Target: Phosphoadenosine 5'-phosphosulfate reductase.

Target sequence: MCVLNMESTLTEAELIATNMQSRKAGERLAWLYEQYGDRVVASSSFGLQAAVMLHLISEHAPKIPVVFVDTGYLFKETYEYIEQLKNKLNVDLRTYVPELTAARQEALYGKLWEGGADEQQKYAVINKIEPMNRALREIGGDIWLSGVRRAQSSTRKDRSFAEKQTKTTKVYPILDWADAQVNAYFAQNDLPRHPLEAQGYQTMGDWHSTVPVAEGENAEASRFNGQKYECGLHLDSGVQDFQI

Starting binder sequence: SSEELREELQYVQEKLDNYQILLEFDDDLSDEQEKVLEEYYEYLKEMAEFLREMLEEEEEEEEEQ

Modelled complex:
């Protein structure tokens, strides 16, 4: 099979992207499920804007399973928000958890999020990577949806609606939505906001790593209570090996 | 050797899979962290393509023996 039209044949990702560009978000979801059926899977962190994708799925393609990885370290308000949305929306939610409970993980390894780069990488593997991989394997989907938008960062302004990855094709049904469209969607559909948004949170993750943005340019420090994600990024990039 | 290339490719593919997962938690990331992750992810994709091409060449040479 030709990639990038070497033999005049579109790749699957290119075909998906073309069909996304000509449609609105709800139609994109309906089209994806019509074309790919059980291959389609979504994930949600139940963060600040999660209700948008969840509502779109519930309205246009409710049979798409939605994976939620519960790290065991989320805010109480996030767990309350999850229950609120489950009661309001018709979604097929598939909750996955680490094999180790938080208490057991801490008994064996201590508070990994307080450690150095190796400990923080182990934290990510135990609580995020392994459960998500297990979910994708057990569900069997390889067309993976998320609520990424170009407006969220400058690094995403040129992102395609669909990207082939190692084992999946990532698809971004609301990639072209501005903040105003997100806000309008919440208002038009009476969707609840995450309870911590009103308290200045601009990111939402594990309680030990997420703080409200209080001083502008300290967003990364305020979010992580230190540099644990930066340490993990540096170690995984190989750049830290060359600098030391 | 083709064995060394397969080992490197597997390592790079594991990193790609892990970073794909971490990028799915992008609601948890600052813009700066996301940028660093995206750049590294693109680097890994390029490395994997390079390694696959080298592995194909090495395996063809080994088949001719």
């Amino acid at each position: 099979m030709c990639v990038l039209n070497m033999e005049s044949t579109l790749t699957e990702a290119e075909l998906i992207a073309t069909n996304m560009q000509s449609r609105k978000a709800g139609e994109r979801l309906a089209w994806l499920y019509e074309q790919y059926g059980d291959r389609v899977v979504a994930s949600s962190s139940f963060g600040l804007q999660a209700a948008v994708m969840l509502h779109l799925i519930s309205e246009h393609a409710p049979k798409i399973p939605v994976v939620f990885v519960d790290t065991g370290y989320l805010f109480k308000e996030t767990y309350e928000y999850i229950e609120q949305l489950k009661n309001k929306l018709n979604v097929d939610l598939r909750t996955y958890v680490p094999e180790l409970t938080a208490a057991r993980q801490e008994a064996l390894y201590g508070k990994l999020w307080e450690g150095g780069a190796d400990e923080q990488q182990k934290y990510a593997v135990i609580n995020k990577i392994e459960p998500m991989n297990r979910a994708l394997r057990e569900i069997g989907g390889d067309i993976w949806l998320s609520g990424v938008r170009r407006a969220q960062s400058s690094t995403r302004k040129d992102r395609s609606f669909a990207e082939k990855q190692t084992k999946t094709t990532k698809v971004y049904p609301i990639l072209d939505w501005a903040d105003a469209q997100v806000n309008a969607y919440f208002a038009q559909n009476d969707l609840p906001r995450h309870p911590l948004e009103a308290q200045g949170y601009q990111t939402m993750g594990d309680w030990h790593s997420t703080v409200p943005v209080a001083e502008g340019e300290n967003a990364e420090a305020s979010r992580f209570n230190g540099q644990k994600y930066e340490c993990g990024l540096h170690l995984d990039s190989g750049v830290q090996d060359f600098q030391i | 050797s083709s064995e060394e290339l397969r080992e490197e490719l597997q390592y790079v593919q594991e990193k790609l899979d892990n970073y794909q997962i971490l990028l799915e938690f992008d609601d948890d990331l600052s813009d700066e962290q996301e940028k660093v992750l995206e750049e590294y992810y693109e680097y890994l994709k390029e490395m994997a393509e390079f390694l696959r091409e080298m592995l194909e060449e090495e395996e063809e040479e080994e088949e001719e023996q």

Both the structures of the complexes and the binding outcomes reported here were computed from models, not measured in an experiment.

Round 1 tested Y19F/Y41Q on the starting design, the first reference. No clear change in binding was predicted, and the reference stayed as it was. Y19, on the binder's first helix, had only grazed target L233, and F19 made no lasting contact. Y41, on the second helix, had hydrogen-bonded to target Q165; Q41 did not. Losing that bond carried no visible predicted cost, perhaps because a single polar contact there counted for little.

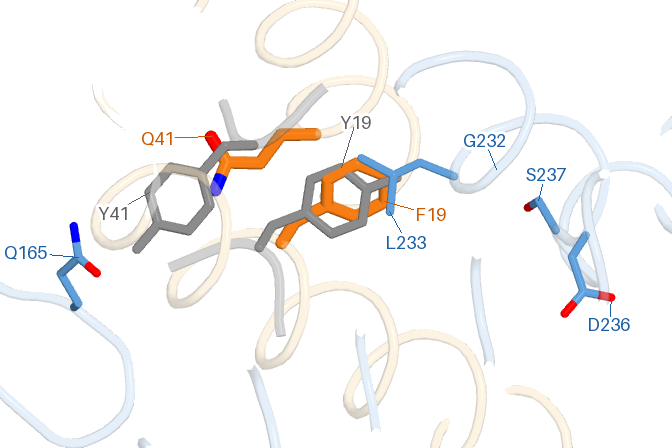
Close-up of Y19F/Y41Q with target residues Q165, L233 and D236; the old side chain is gray, the new one orange and the target blue. Throughout, dashed lines are the polar contacts of just the one model drawn; the text follows the consensus of the predictions, so the two can differ.

Round 2 tried S30D in the loop between the helices. The prediction put it level with the reference, which was kept. S30 had lightly touched target E220 and R223, whereas D30 lightly touched T203 and S222. The added negative charge found no firm partner, which may be why little changed.

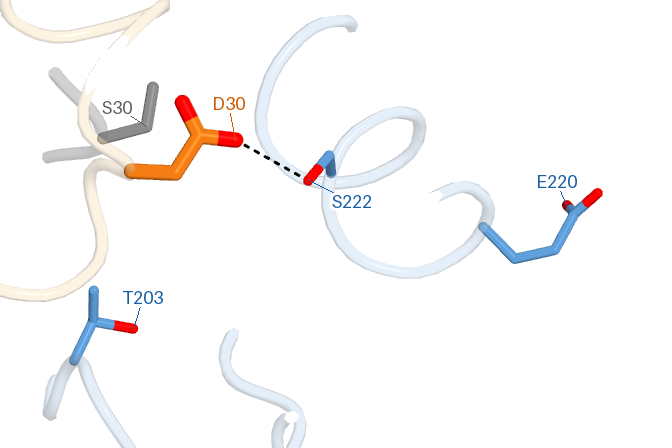
Close-up of S30D with target residues T203, E220 and S222.

Round 3 examined E24G, near the end of the first helix. It was predicted to bind far better and became the new reference. E24 had formed a salt bridge with target K170, hydrogen-bonded to S43 and packed on W144. G24 kept only a hydrogen bond from its own backbone to K170. Nearby, binder L22 gained packing on target A124, and F25 gained packing on M132. Glycine's small size and flexibility may have helped the neighboring residues settle, but the contacts do not fully explain so large a gain.

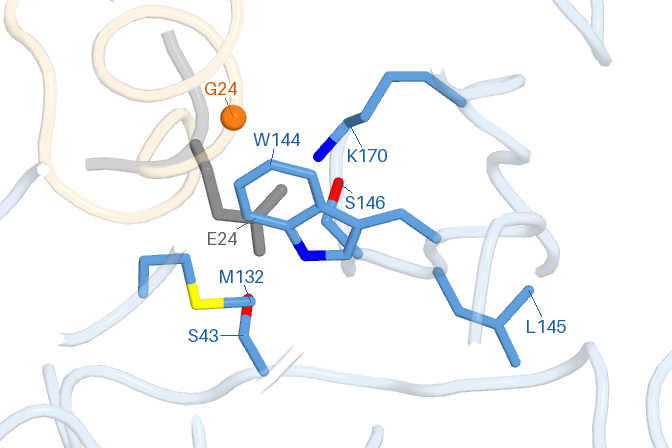
Close-up of E24G with target residues S43, W144, S146 and K170.

In round 4 the edit was D27P, in the loop. It was predicted to bind far worse, so the E24G design remained the reference. The D27 side chain had hydrogen-bonded to both the side chain and the backbone of target S45; P27 only brushed R156. The binder also shifted in the model, and D26 lost its hydrogen bond to S146. Proline has no polar side chain and stiffens the backbone, either of which could have disturbed this loop.

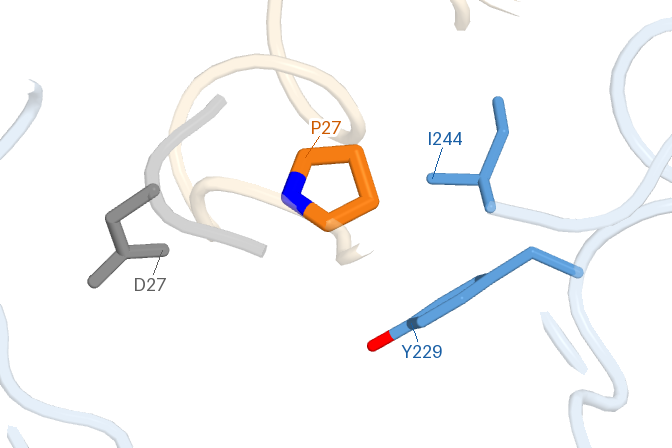
Close-up of D27P, with the old binder laid onto the new pose and target residues Y229 and I244 drawn.

Round 5 combined D26E/Q33M/E39K. Predicted binding was about equal to that of the reference, which was not replaced. D26, in the loop, had salt bridges with target R159 and K170 and a hydrogen bond to S146. E26 lost these but kept its packing on V148 and its backbone hydrogen bond to R156. On the second helix, Q33 gave up a hydrogen bond to the backbone of E220 and packing on R223 and F224, while M33 packed on V211. Residue 39 had no steady contact before or after. Why the lost polar contacts cost so little is not clear from the model.

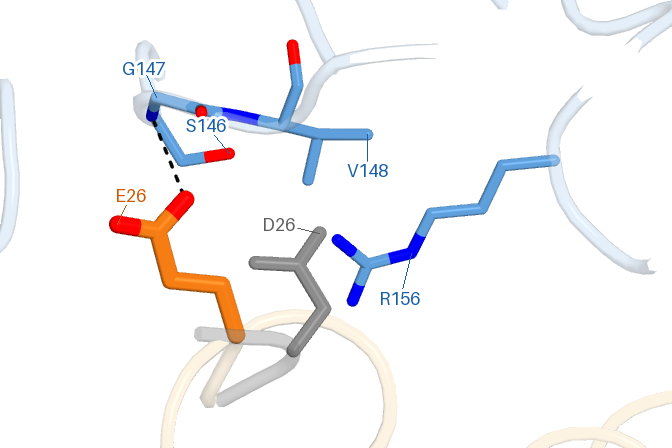
Close-up of D26E, with the old binder laid onto the new pose and target residues S146, V148 and R156 drawn.

Round 6 paired D17H/Q20E, both on the first helix. The pair came out ahead in the prediction and was carried forward as the new reference. D17 had held a salt bridge with target K167; H17 instead hydrogen-bonded to N133 and packed on T166 and K167. Q20 had hydrogen-bonded to T168 and to the backbone of T166 and K167. E20 concentrated on T166, bonding to its side chain and backbone and packing on it. Histidine's ring can combine polar contact with packing, which may have helped, but the two edits were not separated.

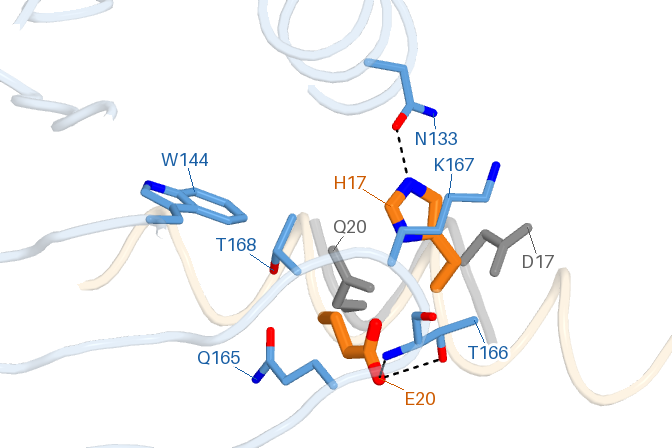
Close-up of D17H/Q20E with target residues N133, Q165, T166, K167 and T168.

Round 7 brought together D28E/K35E/V36M. The modelled interaction got stronger, and this design became the reference. In the loop, D28 had a salt bridge with target K128. E28 kept it and added packing on M204 and G205, although it also sat close to the like-charged D206. On the second helix, residue 35 packed on T155 and residue 36 on E230 both before and after. Glutamate's extra length at position 28 offers a plausible reason for the gain, but no single edit can be credited.

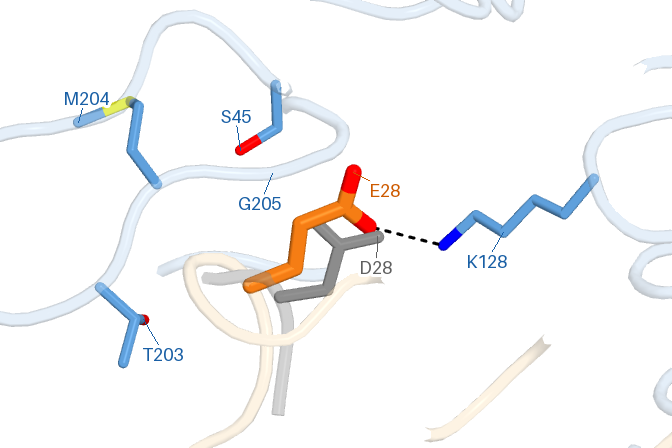
Close-up of D28E with target residues K128, M204 and G205.

Round 8 placed D27P/S30D together in the loop. The pair was predicted to bind far worse, and the reference was unchanged. D27 had by now a backbone-to-backbone hydrogen bond with target M204; P27 only skimmed M204 and its neighbors. D30 packed on R223, where S30 had merely touched T203. Elsewhere, D26 lost its hydrogen bond to S146 and its packing on V148. Proline lacks the backbone hydrogen that other residues can offer, which may have contributed to the loss.

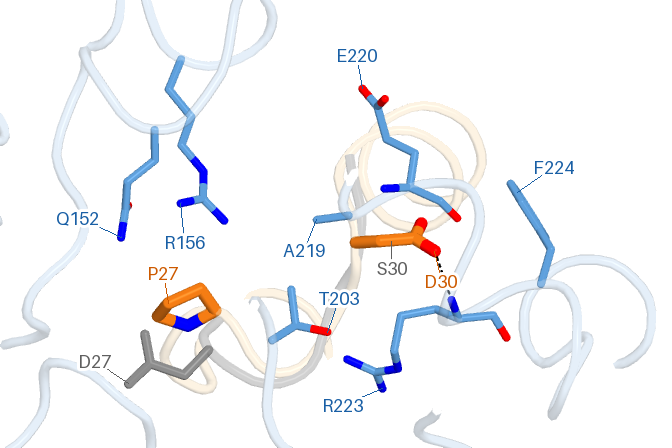
Close-up of D27P/S30D with target residues R156, T203, M204's neighborhood and R223.

Round 9 took F25M alone, in the loop. It came out behind in the prediction, leaving the reference in place. F25 had packed on target V69, K128 and M132, while M25 packed only on K128. D26 also lost its contacts with S146 and V148. Methionine has no aromatic ring, and the loss suggests that the ring suited this greasy pocket better.

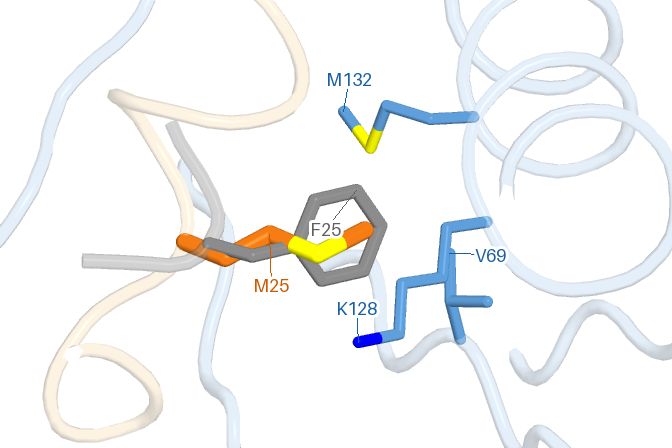
Close-up of F25M with target residues V69, K128 and M132.

Round 10 joined D27P/D31E/L55V. The modelled interaction became far weaker, and the reference held. P27 again lacked the backbone hydrogen bond to target M204. At the start of the second helix, D31 had only touched Q152 and S153; E31 packed on S153 and hydrogen-bonded to S154. Residue 55, farther along that helix, had no steady contact in either form. The new contacts of E31 did not offset the loss, which most likely reflects the proline, given its earlier result alone.

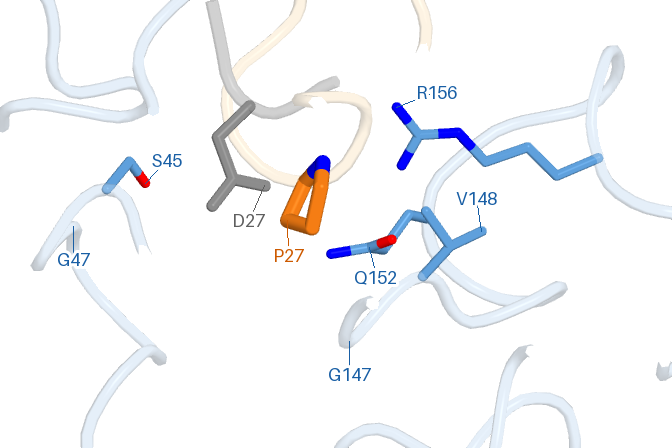
Close-up of D27P with target residues S45, V148, Q152 and R156.

Round 11 combined F25M/S30D/D31E. It was predicted to bind worse than the reference, which was retained. M25 kept packing on target V69 and K128 but lost M132. D30 touched T203 as lightly as S30 had, while E31 packed on S153 and hydrogen-bonded to S154. The missing aromatic ring is again a likely contributor, though this combination does not isolate it.

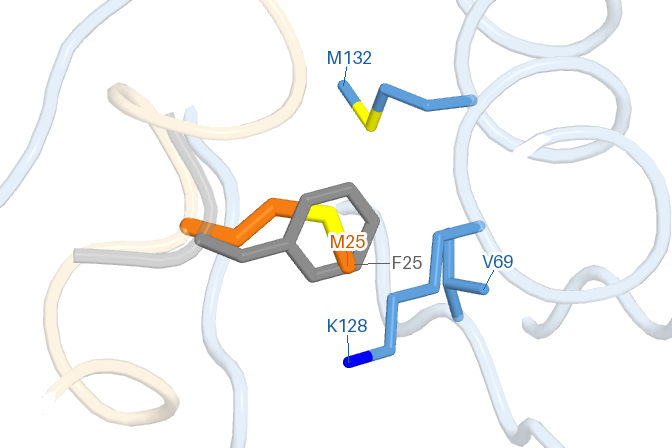
Close-up of F25M with target residues V69, K128 and M132.

Round 12 was Y43F, on the second helix. The prediction showed no meaningful difference, so the reference stood. Y43 had no steady target contact, and F43 only grazed F242. Removing a hydroxyl that met nothing on the target would be expected to matter little.

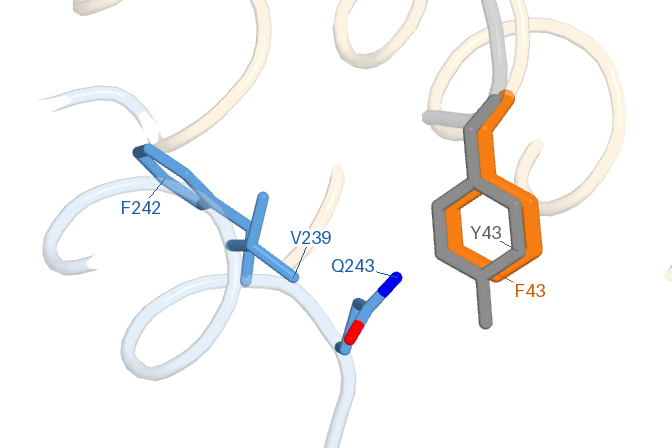
Close-up of Y43F with target residues V239, F242 and Q243.

Round 13 returned to S30D, now on the improved reference. Predicted binding was essentially unchanged, and the edit was not adopted. Both S30 and D30 did no more than touch target T203, in keeping with the flat result.

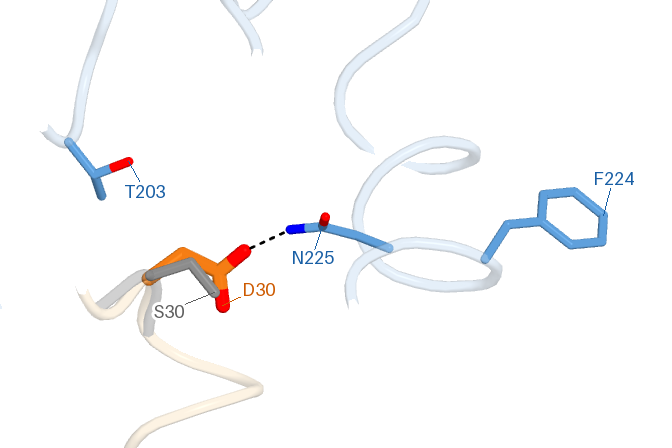
Close-up of S30D with target residues T203, F224 and N225.

Round 14 grouped D31E/Y40K/K45R, all on the second helix. The design ranked level with the reference in the prediction and did not replace it. E31 gained packing on target S153 and hydrogen bonds to the side chain and backbone of S154. Y40 had packed on D236, whereas K40 packed on H234. Residue 45 had no steady contact either way. Gains and losses may have balanced, but the grouping hides each edit's share.

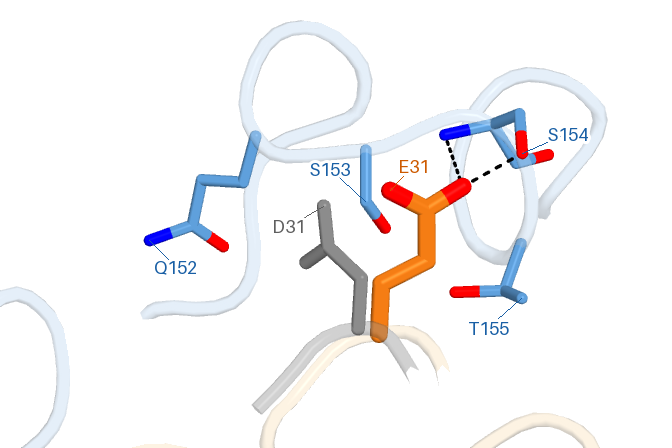
Close-up of D31E with target residues Q152, S153 and S154.

Round 15 tested E32G/E35R/M36V, also on the second helix. Predicted binding stayed about the same, and the reference was kept. E32 had packed on target F224; G32, with no side chain to reach it, made no steady contact. R35 kept the packing on T155 and added a hydrogen bond to S154, while V36 packed on E230 as M36 had. The new bond may have made up for the lost packing.

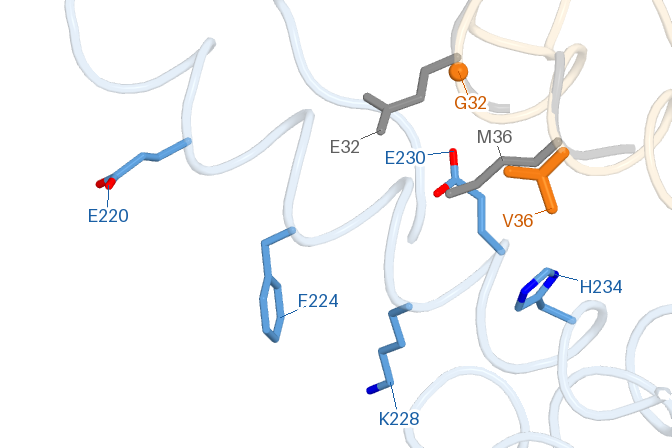
Close-up of E32G/M36V with target residues F224 and E230.

The best design overall was the one set in round 7, carrying D17H/Q20E/E24G/D28E/K35E/V36M. It was predicted to bind far better than the starting design.

Final binder sequence: SSEELREELQYVQEKLHNYEILLGFDDELSDEQEEMLEEYYEYLKEMAEFLREMLEEEEEEEEEQ

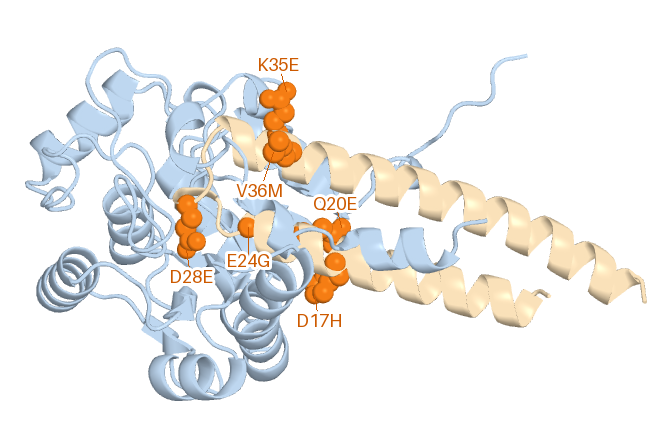
The whole final complex, with the target pale blue, the binder pale orange and the side chains that differ from the start shown as orange spheres.

For this target, the predictions favor a binder whose first helix and following loop fit closely. Position 25 wants an aromatic side chain against V69, K128 and M132; methionine was worse alone and in combination. Position 27 favors aspartate, and proline should be avoided, having been far worse every time it appeared. Glycine suits position 24, even at the price of a salt bridge. Histidine at 17 and glutamate at 20 are favored as a pair near N133, T166 and K167. Glutamate at 28 can reach K128 and pack beside M204 and G205, but its benefit was seen only alongside other edits.

The final model also places I21 and L22 against a greasy patch that includes I129, and sets the acids E34 and E38 near R156 and R159. Those positions were never edited, so their importance remains untested. Position 30 tolerated either serine or aspartate, and position 43 either tyrosine or phenylalanine. On the second helix, several contact changes left the prediction flat, so an added contact there should not be taken as a gain in itself.